Fitting a helical minibinder to a flavoprotein surface

A surface that mixes aromatic rings, charged side chains and exposed loop backbone poses a chemical problem: a binder must cover the nonpolar parts without leaving polar groups stranded away from water. The target here, a flavoprotein from Thermomonosporaceae, presents such a surface. Every structure and outcome below is computed, and none rests on a binding measurement.

Target sequence: MNKVLYLIVCGAAPAPYADRLVKLAREQSWDVWVVGTPASRDFADFKALQEASGHPVRDSYKRPGEADVGMPGADAVVVAPATMNTIGKWANGICDTLATGILGESFAFNVPLVVLPFVSDAQAANPAYVRNVQFLQDCGVLFPVGIGRPGRVRDFPWEAALKALG

Starting binder, 63 residues: MSEEEEFEEFMKLLRELYRDAKNGRFPLGVKELRKFFRRFPQNMDYEEWELFMEVYEALKRRR

Structure prediction before any mutation:
């Protein structure tokens, strides 16, 4: 059976192209399940993500007390693109969406957790952002391309997440 | 016109829409703006994305 990859897609400019990571991961025999943050809904290509992964894309939280049916347990978690907002919520235990709920539980999965941020130079210099990234790194979360990468969407380093998984 | 020139013309329009939004004017709807974005997202950097999102959210609030 293929290993399960959770891909969390946030609302940032690379989001329309997240299916590139899904396709690369499936070439490496990952069974990819995609979850979008609420902000990703307008910009990520959910149809392309569903076609590439073979699974429905989830972007909404089930009612409290309901099980997360239909998704197998993760063998790895990737957040790409990751926003300063999502990193901050994750580092501070805020679980107000399906995506952040999964991230809030992710440390108990005992699997690799990888982040590819898409943030500005100003955000990367923000003391709270730096502290939140450091906290996640201290918890074992991998930032294979560092805490921020200014540049154009076409240069977003999707492949680095899979290299980190190894 | 080259793709780069078309992108620069889009960015000029986006800056005008931003100024219009600050003055309470909304000459385009969210659907029209979204069509332009889907053409150019690979050319955007973070600051251009932020400008787009400011205009986009203002249009969504006014619908």

Each mutant carries two mutations and is compared with the baseline, the best design so far. Target residues are always labelled as such, and all others belong to the binder. The first baseline is the starting design, which has no reliably modelled position on the target.

Arg38→Ser with Glu50→Pro is predicted to be deleterious. Neither this mutant nor the baseline docks convincingly, so contacts cannot explain the difference. Proline lacks a backbone NH and may disturb helix 3, although the loss of arginine from helix 2 could also matter. The baseline stays.

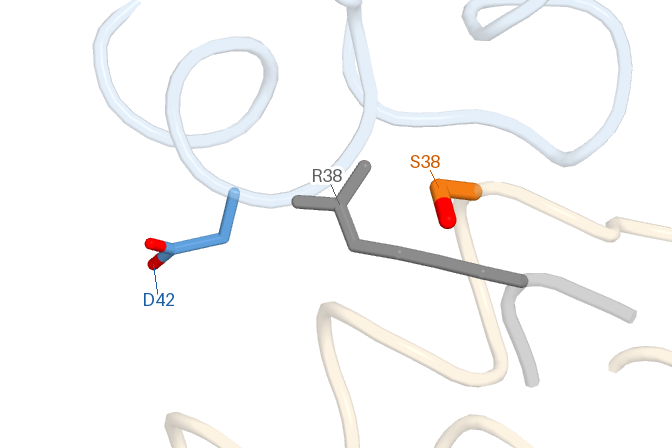
Arg38→Ser is shown with target Asp42, with the old side chain in gray, the new one in orange and the target in blue. Throughout, dashed lines are the polar contacts of just the one model drawn; the text counts only contacts that most of the models share.

Pro41→Ala with Tyr56→Trp is predicted to stabilize the complex greatly. The binder now takes up a defined position, with Ala41 in helix 2 against target Tyr17 and Trp56 in helix 3 against target Asp42 and Phe43. Removing proline may free the backbone to fit the site, while tryptophan offers a broad packing surface, but their contributions cannot be separated here. This mutant becomes the baseline.

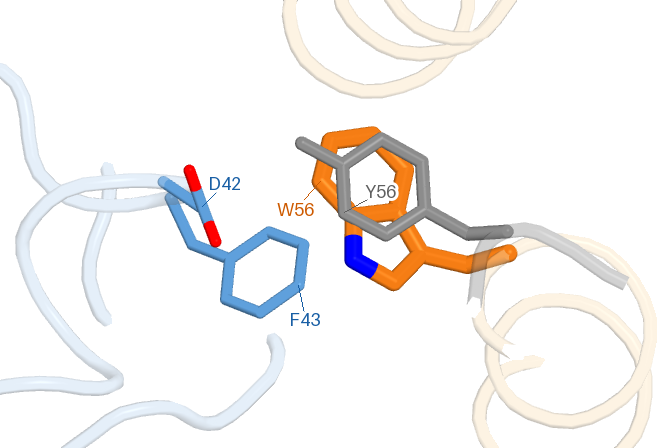
Tyr56→Trp is shown with target Asp42 and Phe43.

Ala41→Leu with Phe52→Leu is expected to reduce affinity. Leu41 reaches beyond target Tyr17 to target Ala13, Pro16 and Val153, but Leu52 gives up the contact with target Phe43. Trp49 also leaves that ring, Phe37 leaves target Ala13, and Arg34 loses its salt bridge to target Asp42. Extra bulk at one position may be displacing useful packing elsewhere.

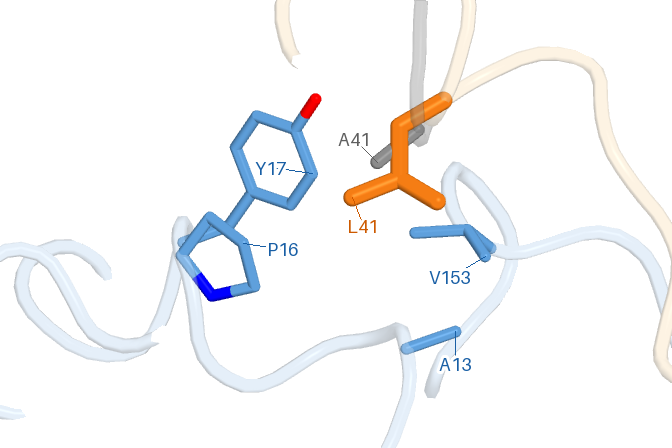
Ala41→Leu is shown with target Ala13, Pro16, Tyr17 and Val153.

Glu4→Arg with Tyr46→Glu is predicted to destabilize the complex. Tyr46 lies along target Phe118, Val119 and Ser120 and hydrogen-bonds to target Gln123. Glutamate stays on that loop and forms a salt bridge with target Arg149, but sacrifices the ring and the hydrogen bond. Position 4, previously without a lasting contact, now puts positive charge near target Arg152. Either repulsion or the missing ring could outweigh the new ion pair.

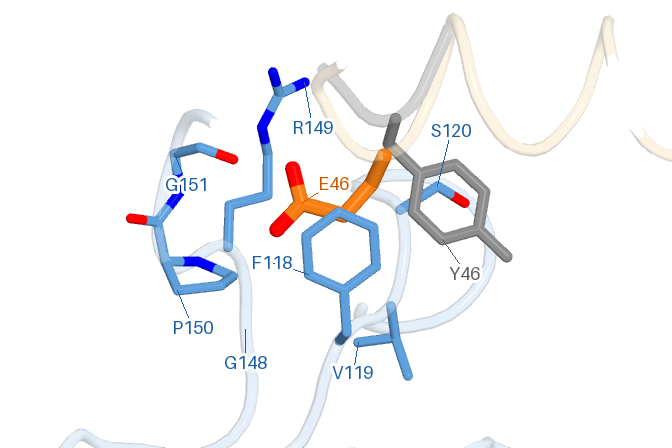
Tyr46→Glu is shown with target Phe118 to Ser120 and Gly148 to Gly151.

Combining Tyr46→Leu with Met53→Ala is predicted to be strongly deleterious. The binder no longer has a dependable docking position. In the baseline, Tyr46 covers the loop around target Val119 and Met53 rests on target Phe43, so shrinking both plausibly weakens two separate patches at once.

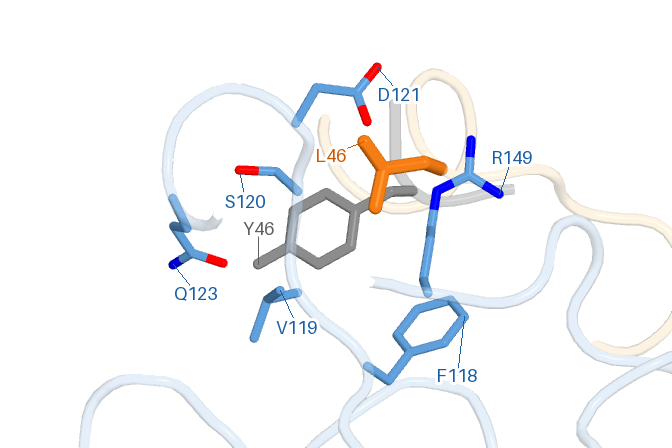
Tyr46→Leu is shown with target Phe118 to Asp121, Gln123 and Arg149.

Asn43→Asp with Phe52→Trp is expected to reduce affinity. Asp43 keeps the backbone hydrogen bond to target Arg152 and turns a hydrogen bond with target Arg154 into a salt bridge. Trp52 still meets target Phe43, but Trp56 no longer does. The larger ring may crowd its neighbour one helical turn away, at a cost that the salt bridge does not repay.

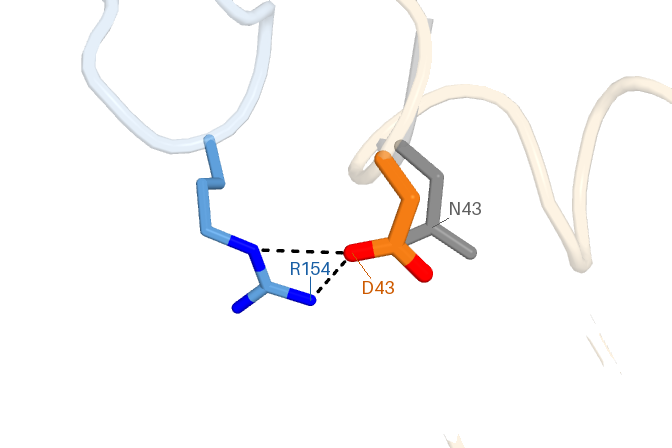
Asn43→Asp is shown with target Arg154.

Together, Phe7→Gly and Arg34→Met are predicted to be neutral. Phe7 only grazes target Arg152, so glycine removes little from the interface. Met34 trades arginine's salt bridge and hydrogen bond with target Asp42 for packing against target Asp42 and Phe43. This suggests that nonpolar contact can stand in for the charged interaction. Neither mutation is kept.

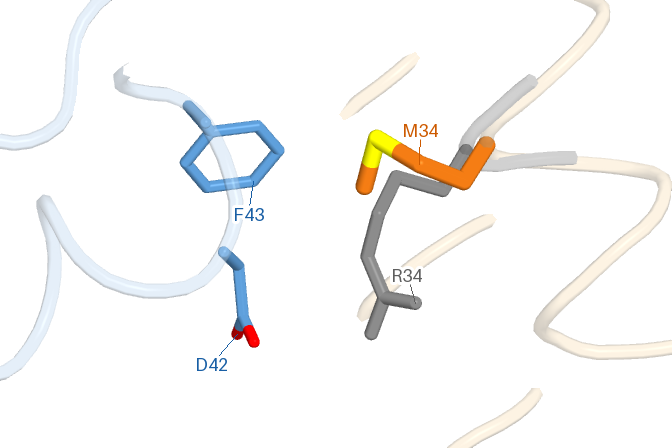
Arg34→Met is shown with target Asp42 and Phe43.

Glu4→Gln with Arg34→Leu is expected to enhance affinity. Leu34 settles against target Phe43 in place of arginine's polar links to target Asp42. Arg38 picks up a hydrogen bond to that aspartate's backbone, while Asn43 loses one to target Arg154. Leucine may suit the aromatic surface because it is nonpolar and less flexible than methionine. Position 4 has no persistent contact before or after, though its change in charge may contribute. Both mutations enter the baseline.

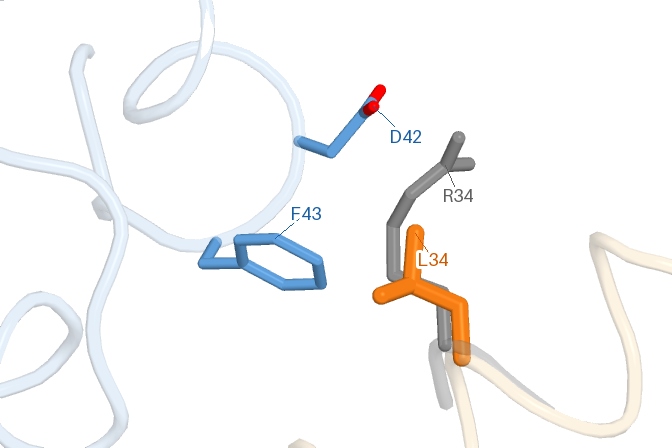
Arg34→Leu is shown with target Asp42 and Phe43.

Phe7→Met with Leu34→Val is predicted to destabilize the complex. Position 7 remains marginal, brushing target Arg152. Val34 loses target Phe43 and only skims target Asp42, and Arg38 shifts its hydrogen bond to the backbone of target Ala44. Nonpolar character alone seems insufficient at position 34: valine is probably too short, and its branching near the backbone is less favorable in a helix.

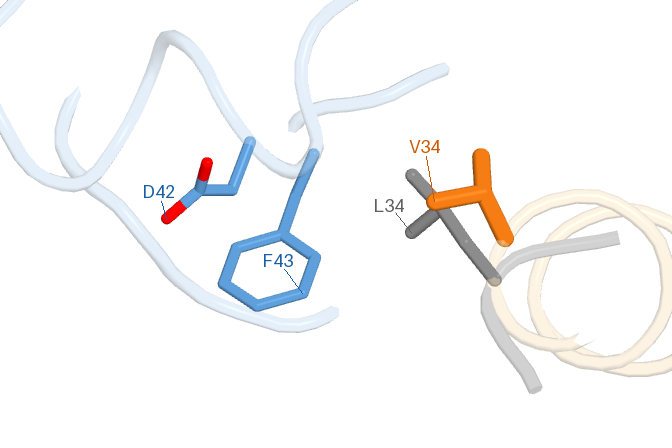
Leu34→Val is shown with target Asp42 and Phe43.

Glu48→Pro with Phe52→Trp is expected to reduce affinity sharply. The mutant cannot be placed on the target with confidence. Proline removes the carboxylate that pairs with target Arg152 and may distort helix 3, while tryptophan again adds bulk where Phe52 meets target Phe43. Either or both could be responsible.

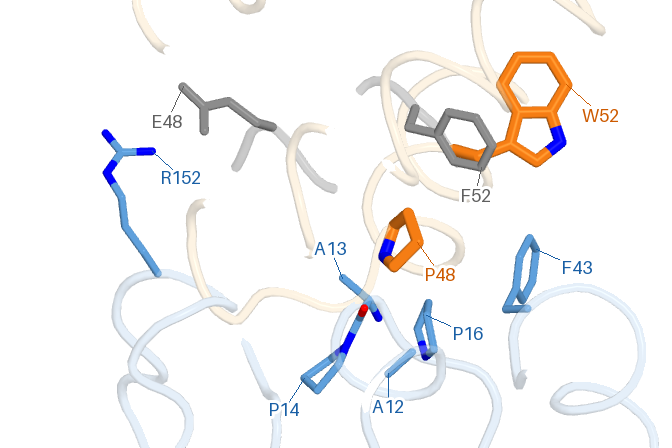
Glu48→Pro and Phe52→Trp are overlaid on the baseline's pose, with target Ala12, Ala13, Pro14, Pro16, Phe43 and Arg152.

The pairing of Tyr46→Phe and Glu48→Asp is predicted to be neutral. Phe46 preserves the packing along target Phe118 to Ser120 and touches target Gln123 without a hydrogen bond. The shorter Asp48 loses the salt bridge to target Arg152, and Asn43 also lets go of that residue, while the Arg38 backbone gains a bond to target Tyr17. The ring at position 46 appears more important than its hydroxyl. The baseline is unchanged.

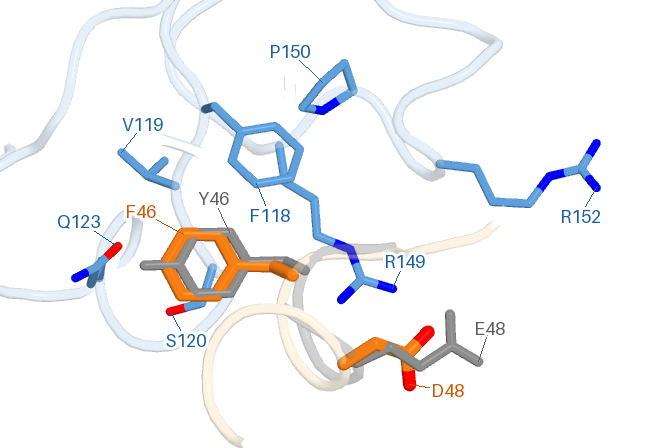
Tyr46→Phe and Glu48→Asp are shown with target Phe118 to Ser120, Gln123, Arg149 and Arg152.

Gln42→Glu with Tyr46→Leu is predicted to be deleterious. Glu42 retains glutamine's contacts and adds a salt bridge to target Arg20. Leu46 still lies along target Phe118 to Ser120 but loses the bond to target Gln123. Since phenylalanine seems to manage without that bond, leucine's drawback may be its lack of a flat ring. This mutant still docks, hinting that Met53→Ala contributes to the earlier loss of a defined position.

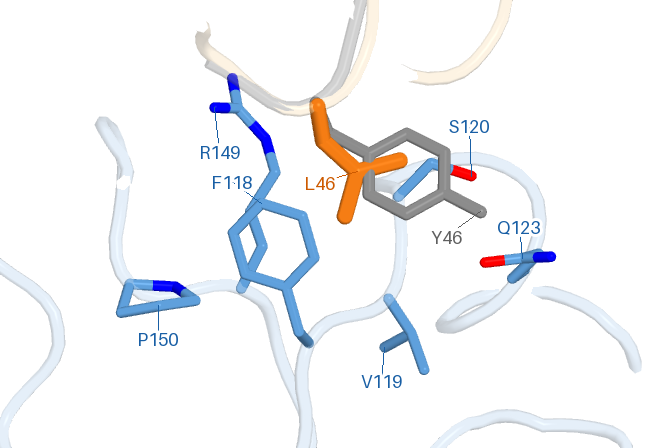
Tyr46→Leu is shown with target Phe118 to Ser120, Gln123, Arg149 and Pro150.

Gln42→Met with Trp49→Phe is predicted to destabilize the complex severely. Met42 keeps glutamine's contacts with target Tyr17 and Arg154. Trp49 spans target Ala12, Ala13, Phe43 and Phe118, whereas Phe49 reaches only the alanines, and Phe37 slips off target Ala13. The smaller ring is the likelier cause, as it no longer bridges the target's two phenylalanines, though it is not tested alone.

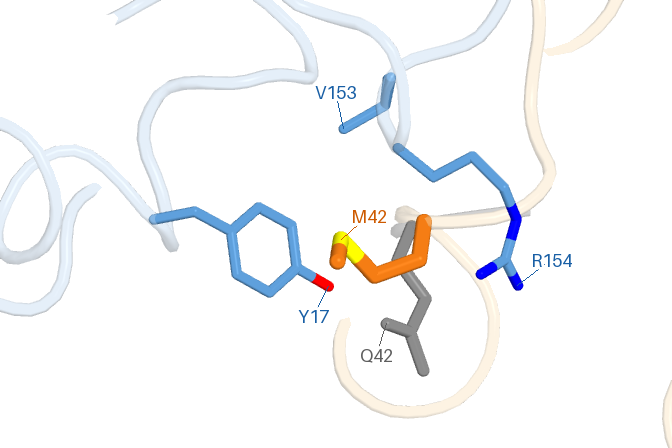
Gln42→Met is shown with target Tyr17, Val153 and Arg154.

Phe37→Ile with Gln42→Leu is expected to reduce affinity greatly. Phe37 covers target Ala13, Pro16 and Phe43, but isoleucine makes only glancing contact with target Tyr17, and Trp49 loses target Phe118. Leu42 keeps the backbone pairing with target Arg154 while losing the hydrogen bond to target Tyr17. A gap in the aromatic cluster probably matters, and the altered fit at position 42 may add to it.

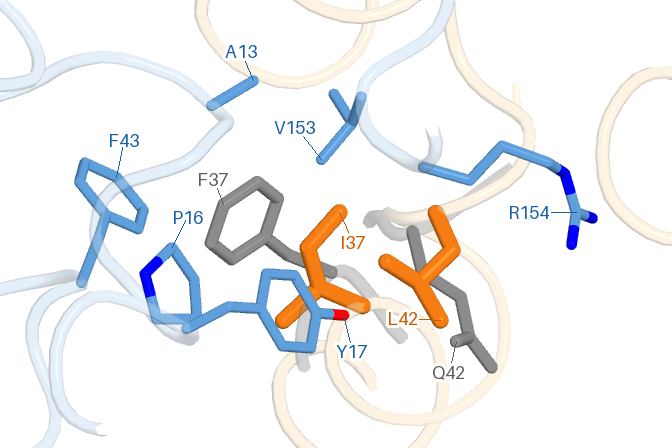
Gln42→Leu and Phe37→Ile are shown with target Ala13, Pro16, Tyr17, Phe43, Val153 and Arg154.

Tyr18→Leu with Trp56→Tyr is predicted to be beneficial. The restored Tyr56 packs against target Asp42 and Phe43 as tryptophan does, and adds a hydrogen bond to the aspartate, which Leu34 now also touches. A ring bearing a hydroxyl plausibly suits this boundary between aromatic and acidic surface. Neither residue at position 18 holds a target contact, so any effect there is probably indirect. Both mutations are carried forward.

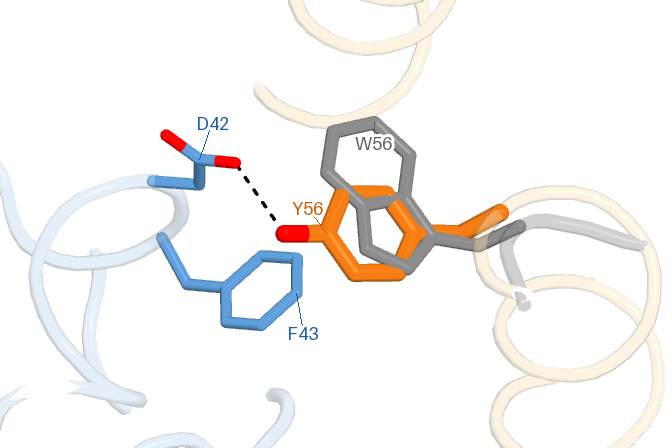
Trp56→Tyr is shown with target Asp42 and Phe43.

Val30→Leu with Gln42→Glu is expected to leave affinity about the same. Position 30 stays at the fringe of target Asp42, and Glu42 again adds a salt bridge to target Arg20 while preserving the existing contacts. The ion pair may do little more than repay the cost of taking its charges from water. The baseline is retained.

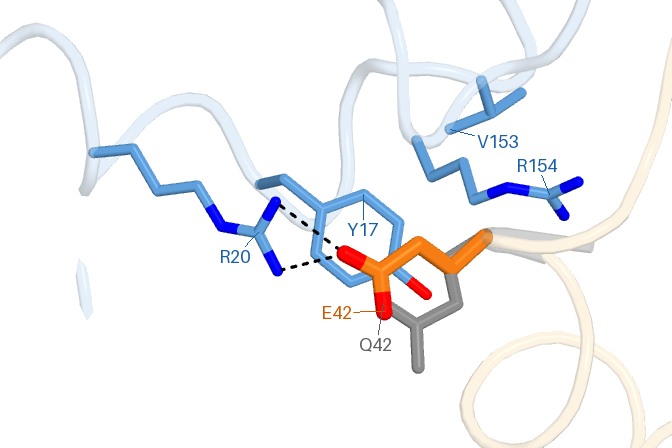
Gln42→Glu is shown with target Tyr17, Arg20, Val153 and Arg154.

Gln42→Pro with Tyr46→Phe is predicted to destabilize the complex. Pro42 keeps its packing and the backbone pairing with target Arg154, but loses the backbone hydrogen bond to target Tyr17. Phe46 stays on its loop without bonding to target Gln123. Because Phe46 also appears in a neutral mutant, suspicion falls mainly on proline, which has no NH to donate.

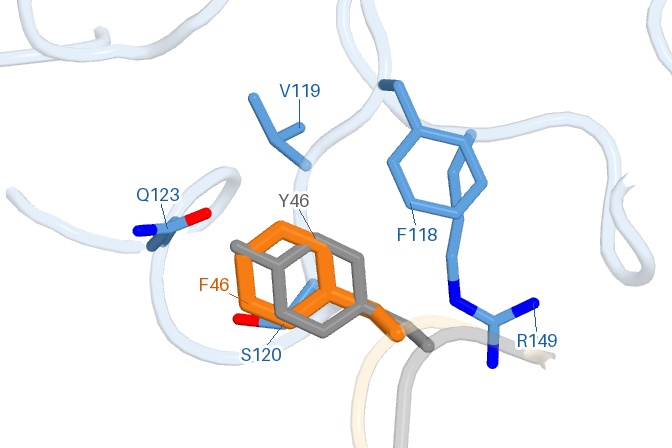
Tyr46→Phe is shown with target Phe118 to Ser120, Gln123 and Arg149.

Asn43→His with Met44→His is predicted to be highly deleterious. His43 loses the backbone hydrogen bond to target Arg152 and scarcely reaches it, His44 keeps the backbone pairing with target Val153, and Phe37 leaves target Pro16. These changes only partly explain so large an effect, since a neutral mutant loses the same bond. The two rings may fit poorly in the turn between helices 2 and 3.

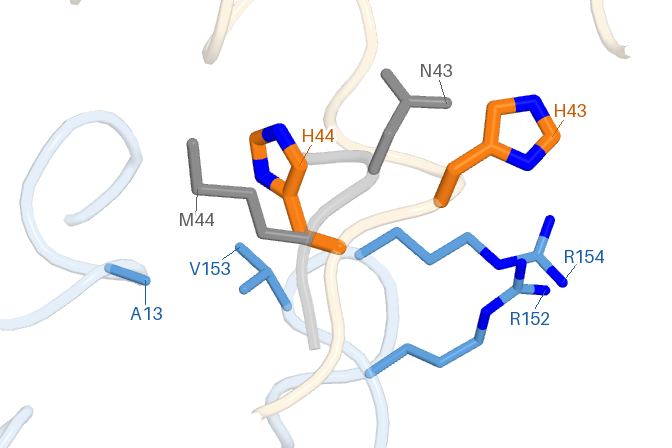
Met44→His and Asn43→His are shown with target Ala13, Arg152, Val153 and Arg154.

The best design overall is the baseline established by Tyr18→Leu and Trp56→Tyr: MSEQEEFEEFMKLLRELLRDAKNGRFPLGVKELLKFFRRFAQNMDYEEWELFMEVYEALKRRR

It differs from the start by Glu4→Gln, Tyr18→Leu, Arg34→Leu and Pro41→Ala, and is predicted to form a far more stable complex, with a confidently modelled interface. Position 56 ends as it begins, which suggests, without proving, that removing Pro41 drives much of the early gain.

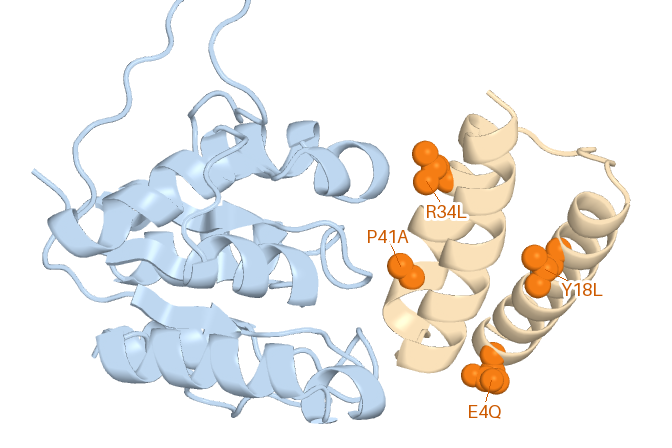
The whole final complex is shown with the target in pale blue, the binder in pale orange and side chains that differ from the start as orange spheres.

For this target, the predictions favor a nonpolar cluster around target Phe43, built from Leu34, Phe37, Trp49, Phe52, Met53 and Tyr56. Size and shape appear decisive: leucine has the reach at 34, phenylalanine fits at 37 and 52, tryptophan at 49 extends to target Phe118, and tyrosine at 56 also bonds to target Asp42. They likewise favor a small residue at 41 beside target Tyr17, and an aromatic ring at 46 along target Phe118 to Ser120.

Binder residues 42 to 44 hold target Arg152 to Arg154 through backbone hydrogen bonds, with glutamine or glutamate favored at 42, followed by asparagine and methionine. Around them, Glu3, Arg38 and Glu48 pair with target Arg154, Asp45 and Arg152 respectively, although mutants that add salt bridges show no predicted gain. The predictions argue against shrinking the cluster's side chains, enlarging positions 41 or 52, placing histidines at both 43 and 44, or putting proline into the helices that meet the target.